The target is a YbaB/EbfC family nucleoid-associated protein from Micromonosporaceae. Its binding site is mostly helical, mixing nonpolar and charged side chains, with a few loops alongside.

Target sequence: MTRTSDRDANRALQERFAQVYDEYTRMRSGLDEMQQRLARLQVSASSDDGTVTAVVGPRGHLVRLELDPKIYREPDAVVLASQITETVHRATAKAADETSALLGAYLPADSAAMSMIRNNDLGAALKRYDGELAVDTDTDDERGGRDAR

Starting minibinder, 93 residues: MSSKERIKEAIREFAEKNGLDPDEFVEAFEKIVSGVESEEDIAKLAGGELLRQALIPLYLIGWSSGKDDSTDSMLELMEKIFDILIEAMKKLQ

Structure prediction before any mutation:
Amino acid sequence: MTRTSDRDANRALQERFAQVYDEYTRMRSGLDEMQQRLARLQVSASSDDGTVTAVVGPRGHLVRLELDPKIYREPDAVVLASQITETVHRATAKAADETSALLGAYLPADSAAMSMIRNNDLGAALKRYDGELAVDTDTDDERGGRDAR
Amino acid sequence: MSSKERIKEAIREFAEKNGLDPDEFVEAFEKIVSGVESEEDIAKLAGGELLRQALIPLYLIGWSSGKDDSTDSMLELMEKIFDILIEAMKKLQ
Repeated sequence: MTRTSDRDANRALQERFAQVYDEYTRMRSGLDEMQQRLARLQVSASSDDGTVTAVVGPRGHLVRLELDPKIYREPDAVVLASQITETVHRATAKAADETSALLGAYLPADSAAMSMIRNNDLGAALKRYDGELAVDTDTDDERGGRDAR
Repeated sequence: MSSKERIKEAIREFAEKNGLDPDEFVEAFEKIVSGVESEEDIAKLAGGELLRQALIPLYLIGWSSGKDDSTDSMLELMEKIFDILIEAMKKLQ
């Protein structure tokens, strides 16, 4: 009886640990998948006349800019600069939406992280970090600055 | 040292190594575990929502700070926290 009871308790404990390791493995695989999808995310937007297309990454950094040769018919640097700026802003806003949707697929509905996304607390935290970190044009790390490439 | 304090120390080390504010990261963790004080309560987190509620806000703060290349460092932090929680579970028997 005591020996059988100890075996049952030990087996139950081993099953709890196995369950916890399985849950950890699933969580880690989900985070890894989320990170891979974020790293591959590219979002594009075009100007109303289609002559400017901007492609940005998940944080809104410009990846590629495409200009239709028709812009040379009536060249106007001020108009083109305005169209490029507006198109990049469109792409950045769309990327923010797609990034939020991507993150929402991996987060529990009632988690602290979902609360941060819903309340826009993530944006407030970013502004505090920007204010506390020195503005850097080039950090000591090869990739810490505006970019070694 | 309690499991909670060991986890906070690991979070501080991660934040410092990555040029992030360790107090902000520790505060995020403390919000998640608010009201969880005993070693038994901490160990029970390992049996439920293990790291999801503790680590995802920390990951998002790191991601938002432009630390994409810190993925390996974040995974190492997750593993360290997981090991601390498993040790706490083992003490419950």

All structures and binding effects here are computed rather than measured, and may be mistaken. The starting design, our first current lead, cannot be placed reliably on the target.

## Trial 1

Does E49F + L75I improve predicted binding, or is it a liability?

Result: It's a predicted liability. Binder Glu49 in helix 4 trades its charge for a ring, and Leu75 in helix 5 becomes β-branched. Neither design docks reliably, so contacts cannot explain the loss.

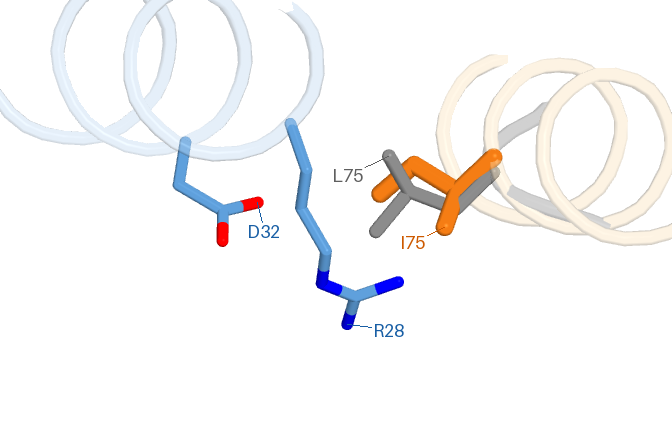
L75I is shown with target Arg28 and Asp32, the old side chain gray, the new one orange and target residues blue. Only one of the repeated predictions is pictured each time, with dashes for its possible hydrogen bonds; a bond that most other predictions lack is treated as absent in the text.

## Trial 2

Could F25L + A46G + M89Q cost the binder some of its grip?

Result: Yes, the modelled grip loosens. The binder loses a ring in helix 2 and a loop methyl group, while helix 5 gains a polar amide. Its placement remains uncertain, as does the cause.

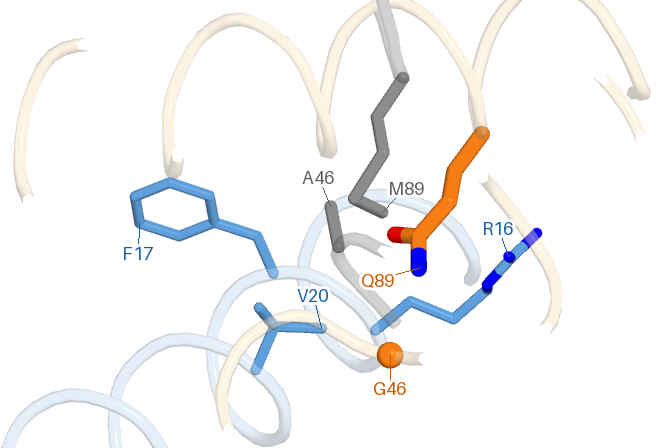
M89Q and A46G are shown with target Arg16, Phe17 and Val20.

## Trial 3

What is the net effect of giving the current lead Y59Q + D68Q + Q93K?

Result: A net loss in predicted binding. Binder Tyr59 in helix 4 loses its ring, and the two loop substitutions make the charge more positive. No dependable complex shows which matters.

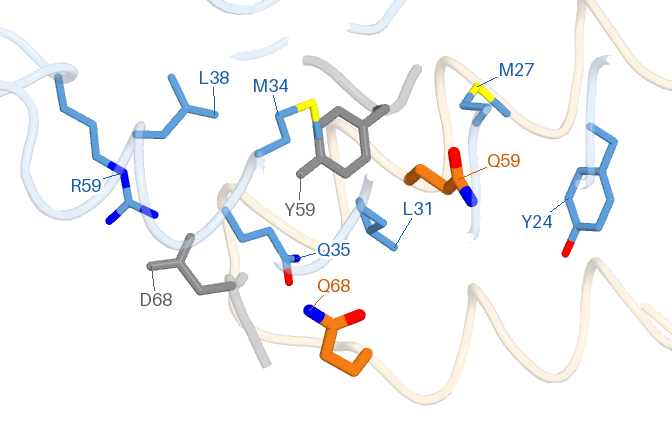
Y59Q and D68Q appear with target residues including Leu31, Met34, Gln35 and Arg59.

## Trial 4

Evaluate R52M + I61W: better binder, worse binder, or equivalent?

Result: A worse binder, by prediction. Binder helix 4 loses a positive charge and gains a bulky indole, again with no trustworthy contacts to interpret.

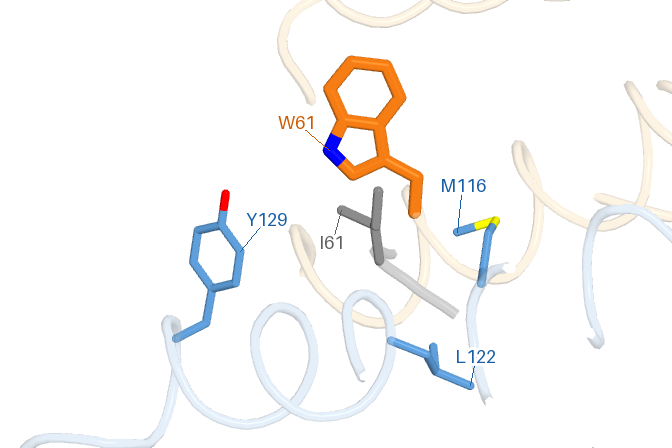
I61W appears with target Met116, Leu122 and Tyr129.

## Trial 5

In your opinion, does S64I + D69G + F82I push affinity up or down?

Result: Down, as computed. The binder gives up a hydroxyl in helix 4, an acid in a loop and a ring in helix 5. The binding geometry stays unresolved, leaving the decline unexplained.

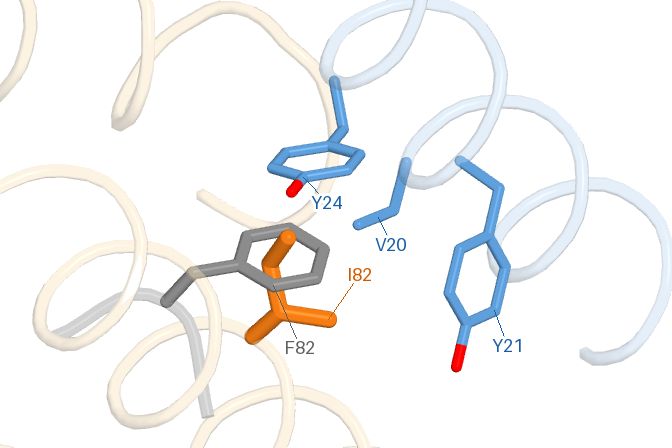
F82I is drawn with target Val20, Tyr21 and Tyr24.

## Trial 6

If the binder carried W63I + S64I + M89E, would binding get stronger?

Result: No, it is expected to weaken instead. Adjacent isoleucines enter binder helix 4, and an acid replaces nonpolar Met89 in helix 5. With no credible interface, the reason stays open.

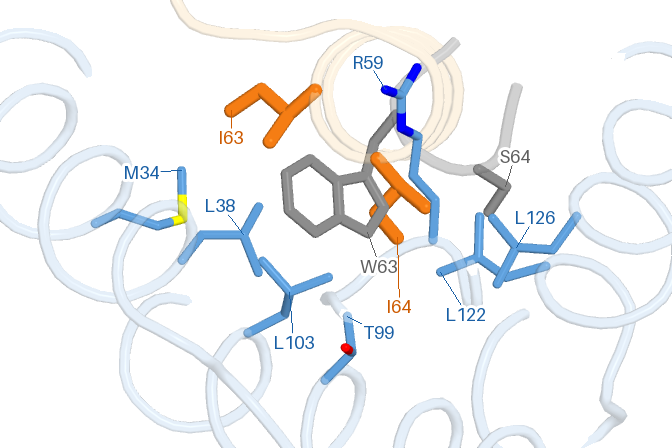
W63I and S64I are drawn with target residues including Leu38, Arg59 and Leu122.

## Trial 7

Does G48S + D68L improve binding, or is it a liability?

Result: It greatly improves predicted binding. Both loop substitutions carry forward, and the binder now adopts a well-defined position on the target. Binder Ser48 makes no consistent contact, while Leu68 hydrogen-bonds through its backbone to target Arg59.

That bond does not require a leucine side chain, so the benefit may come from altered loop shape or charge. Neither substitution can take the credit alone.

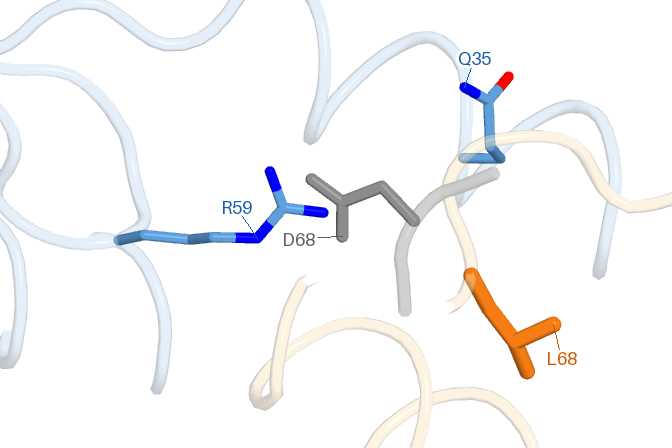
D68L is shown with target Gln35 and Arg59.

## Trial 8

Could L55A + L75F + M78I cost the binder some of its grip?

Result: Yes, the predicted grip loosens. Binder position 55 in helix 4 only grazes target Met27, before and after. In helix 5, Phe75 adds target Leu31 and Asp32 to the Arg28 contact, while Ile78 keeps target Tyr24 and Met27 but loses Arg28.

Binder Glu79 also gains a hydrogen bond to target Tyr24. Losing methionine's flexible reach may outweigh these additions.

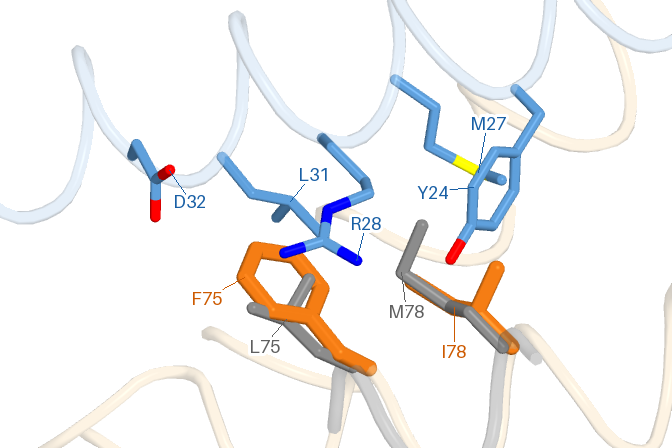
M78I and L75F appear with target Tyr24, Met27, Arg28, Leu31 and Asp32.

## Trial 9

What is the net effect of altering the current lead with E24L?

Result: No net effect is predicted. Binder Glu24 in helix 2 rests against target Leu126, and leucine reaches Leu122 too. Binder Ile61 also meets target Leu122, and binder Arg52 hydrogen-bonds to the backbone of target Tyr106. Leucine suits its nonpolar neighbours, yet the extra contacts bring no clear benefit, and it is not kept.

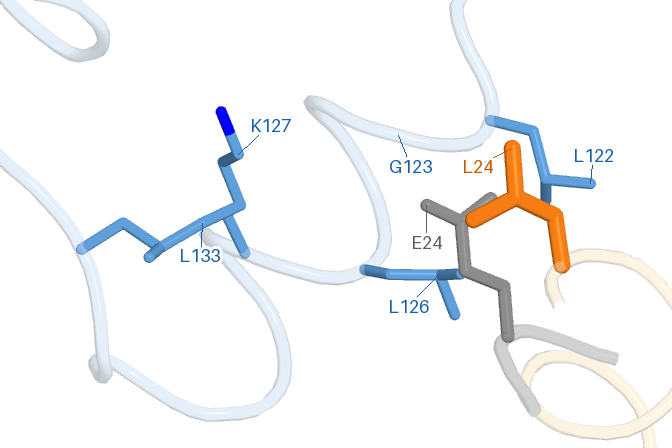
E24L appears with target residues including Leu122 and Leu126.

## Trial 10

Evaluate R52M + L55F + E79D: better, worse, or equivalent?

Result: A better binder in the prediction, and all three carry forward. Binder Met52 gives up arginine's salt bridge to target Glu23, keeps Met27 and adds Gly30. Binder Phe55 presses against target Met27, which leucine only brushed. The shorter binder Asp79 hydrogen-bonds to target Tyr24 and forms a salt bridge with Arg28, where glutamate merely skimmed Tyr24.

Elsewhere, new contacts include binder Leu51 with target Met27, though binder Trp63 leaves target Leu38. Snugger nonpolar packing and better charge pairing could both contribute. R52M also featured in the loss of trial 4, so its own value is unknown.

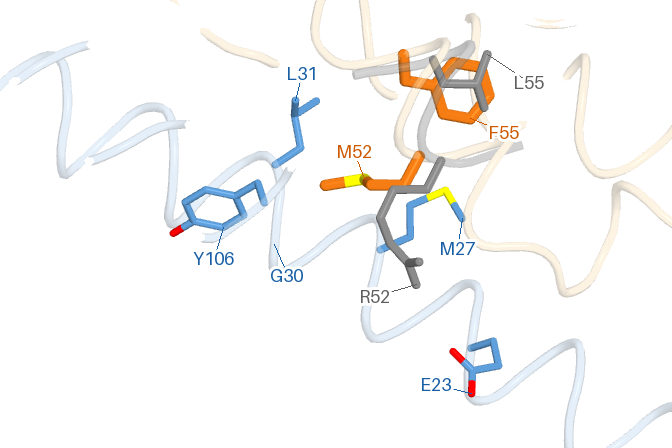
R52M and L55F are drawn with target residues including Glu23, Met27 and Gly30.

## Trial 11

Would you say A46F + W63D pushes affinity up or down?

Result: Sharply down, as modelled. In the current lead, binder loop residue Ala46 brushes target Val20, while Trp63 lies against target Pro58 and Arg59 and bonds to Arg59 through its backbone. The variant no longer docks convincingly. Losing the broad indole surface, crowding the loop with phenylalanine, or both, may be responsible.

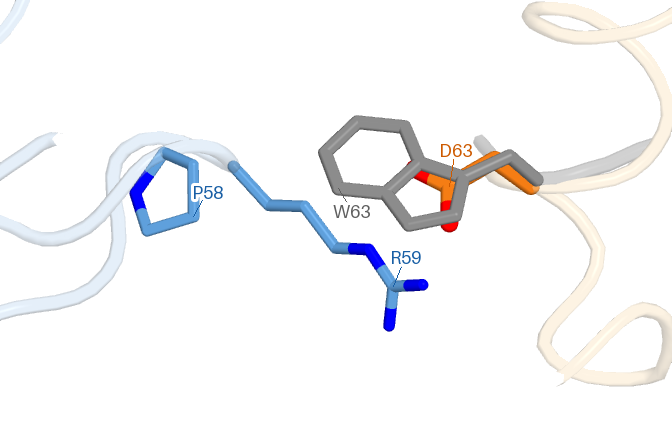
W63D, overlaid on the earlier design's pose, is shown with target Pro58 and Arg59.

## Trial 12

If the binder carried Q53M + I61T + L68W, would it bind more strongly?

Result: No, predicted binding weakens severely. Beforehand, binder Gln53 rests on target Pro108, binder Ile61 has no lasting contact, and binder Leu68 only skims target Arg59. Afterwards, the complex is too uncertain to interpret. Polar threonine might unsettle helix 4, or tryptophan might distort the loop, but neither is isolated from Q53M.

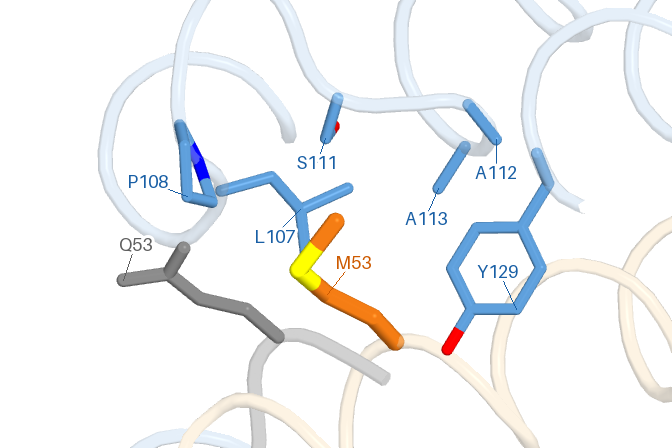
Q53M is shown with target residues including Leu107, Pro108 and Ser111.

## Trial 13

Does Q53M + M78V improve binding, or is it a liability?

Result: It's a large predicted liability. Binder Met53 extends from target Pro108 to Leu107 and Ser111. Binder Val78, however, loses target Arg28 and the backbone hydrogen bond to Tyr24, while binder Tyr59 and Thr71 both leave target Leu31.

As in trial 8, a β-branched residue at binder position 78 accompanies a loss, suggesting that methionine's length matters. Yet Q53M also appears in both this setback and trial 12, so the blame cannot be separated.

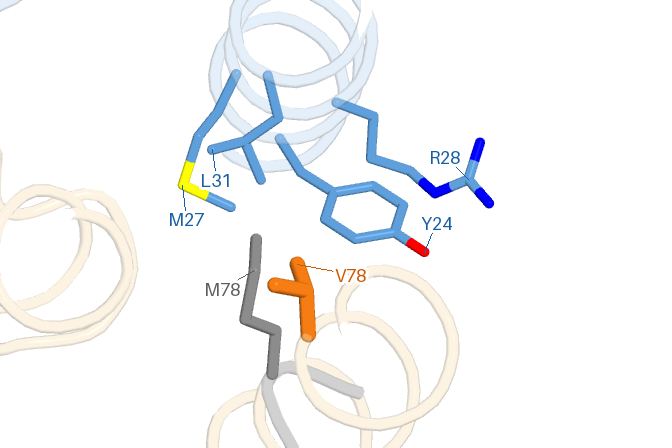
M78V appears with target Tyr24, Met27, Arg28 and Leu31.

## Trial 14

Could Y59W + D79Q cost the binder some grip?

Result: Yes, the computed grip loosens. Binder Trp59 retains target Leu31, Met34 and Gln35 and adds Leu38. Binder Gln79 still hydrogen-bonds to target Tyr24 but, being neutral, forfeits the Arg28 salt bridge. Binder Thr71 also loses its hydrogen bond to target Asp32. These polar losses may outweigh the larger ring's reach.

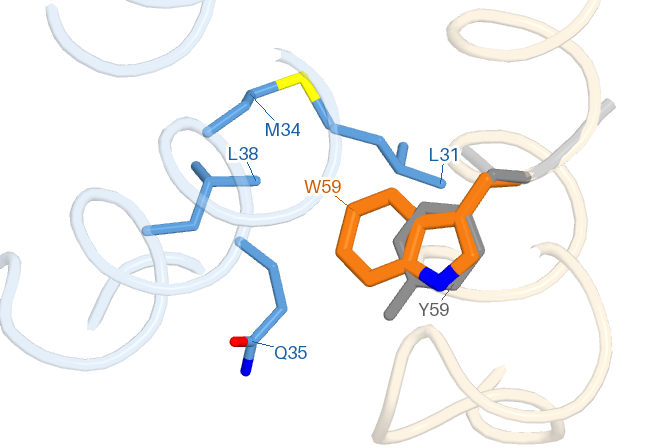
Y59W is drawn with target Leu31, Met34, Gln35 and Leu38.

## Trial 15

What is the net effect of giving the current lead P57V?

Result: A net gain in predicted binding, and the substitution is kept. Binder Pro57 in helix 4 contacts target Ala113; valine adds Met116. Binder Ile32 gains target Ala112, and binder Trp63 regains target Leu38.

Valine suits this nonpolar patch and supplies the backbone NH that proline lacks, so it may both improve packing and steady the helix.

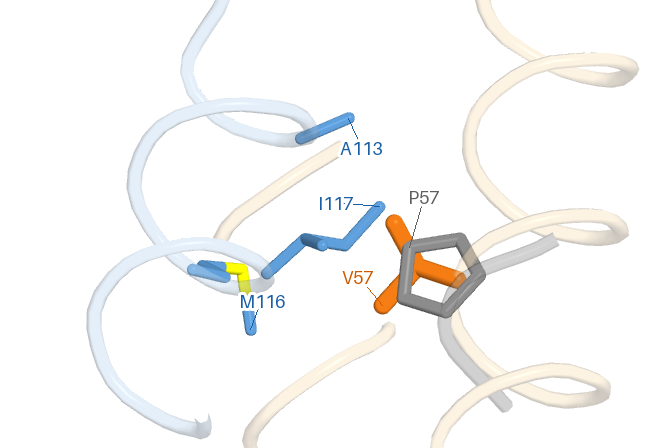
P57V is shown with target Ala113, Met116 and Ile117.

## Trial 16

Evaluate L75W + F82T: better, worse, or equivalent?

Result: About equivalent by prediction, so the current lead stays. Binder Trp75 keeps target Arg28 and adds Leu31. The smaller binder Thr82 keeps target Tyr24 but releases Tyr21 and Val20, the latter now met by binder Ile86. Gains and losses along helix 5 may cancel.

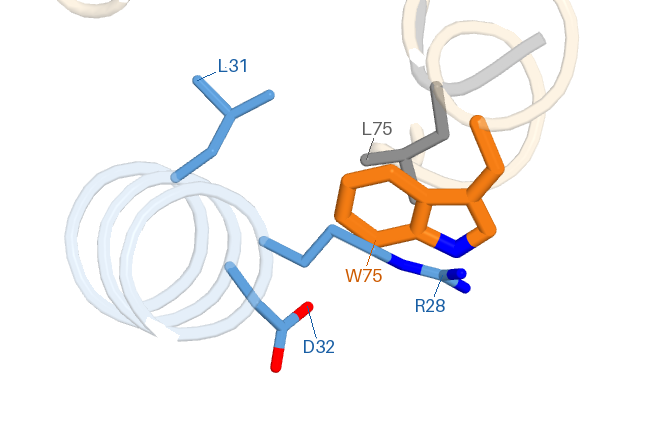
L75W appears with target Arg28, Leu31 and Asp32.

## What this target wants

The best design overall carries G48S + R52M + L55F + P57V + D68L + E79D and is predicted to bind far better than the start.

Final sequence: MSSKERIKEAIREFAEKNGLDPDEFVEAFEKIVSGVESEEDIAKLAGSELLMQAFIVLYLIGWSSGKLDSTDSMLELMDKIFDILIEAMKKLQ

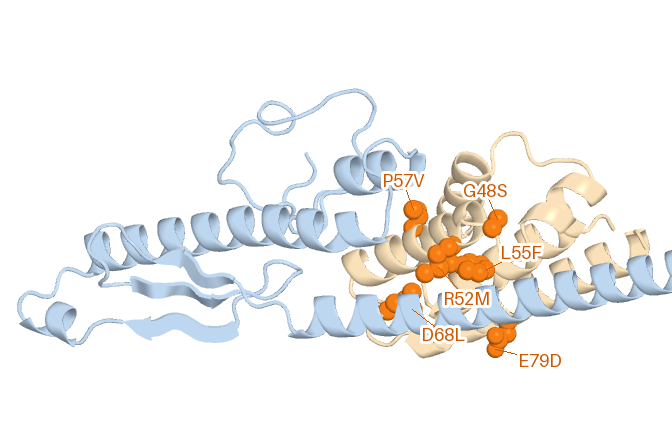
The final complex shows the target in pale blue and the binder in pale orange, with substituted side chains as orange spheres.

The predictions favor an interface carried mainly by binder helices 4 and 5. Helix 4 offers nonpolar side chains: Met52 and Phe55 for target Met27, Ile56 and Leu60 for target Met34, and Val57 for target Ala113 and Met116. Its aromatic Tyr59 and Trp63 cover target Leu31 and Pro58, respectively.

In helix 5, they favor a flexible Met78 and a short, acidic Asp79 facing target Tyr24 and Arg28, with nonpolar Phe82, Ile86 and Met89 extending the contact. The preceding binder loop holds target Arg59 through the backbone of Leu68 and the charge of Asp69.

The predictions discourage proline at binder position 57 and, less certainly because other substitutions came with them, β-branching at 78, a neutral residue at 79 and an acid at 63. Added contacts alone do not guarantee stronger predicted binding.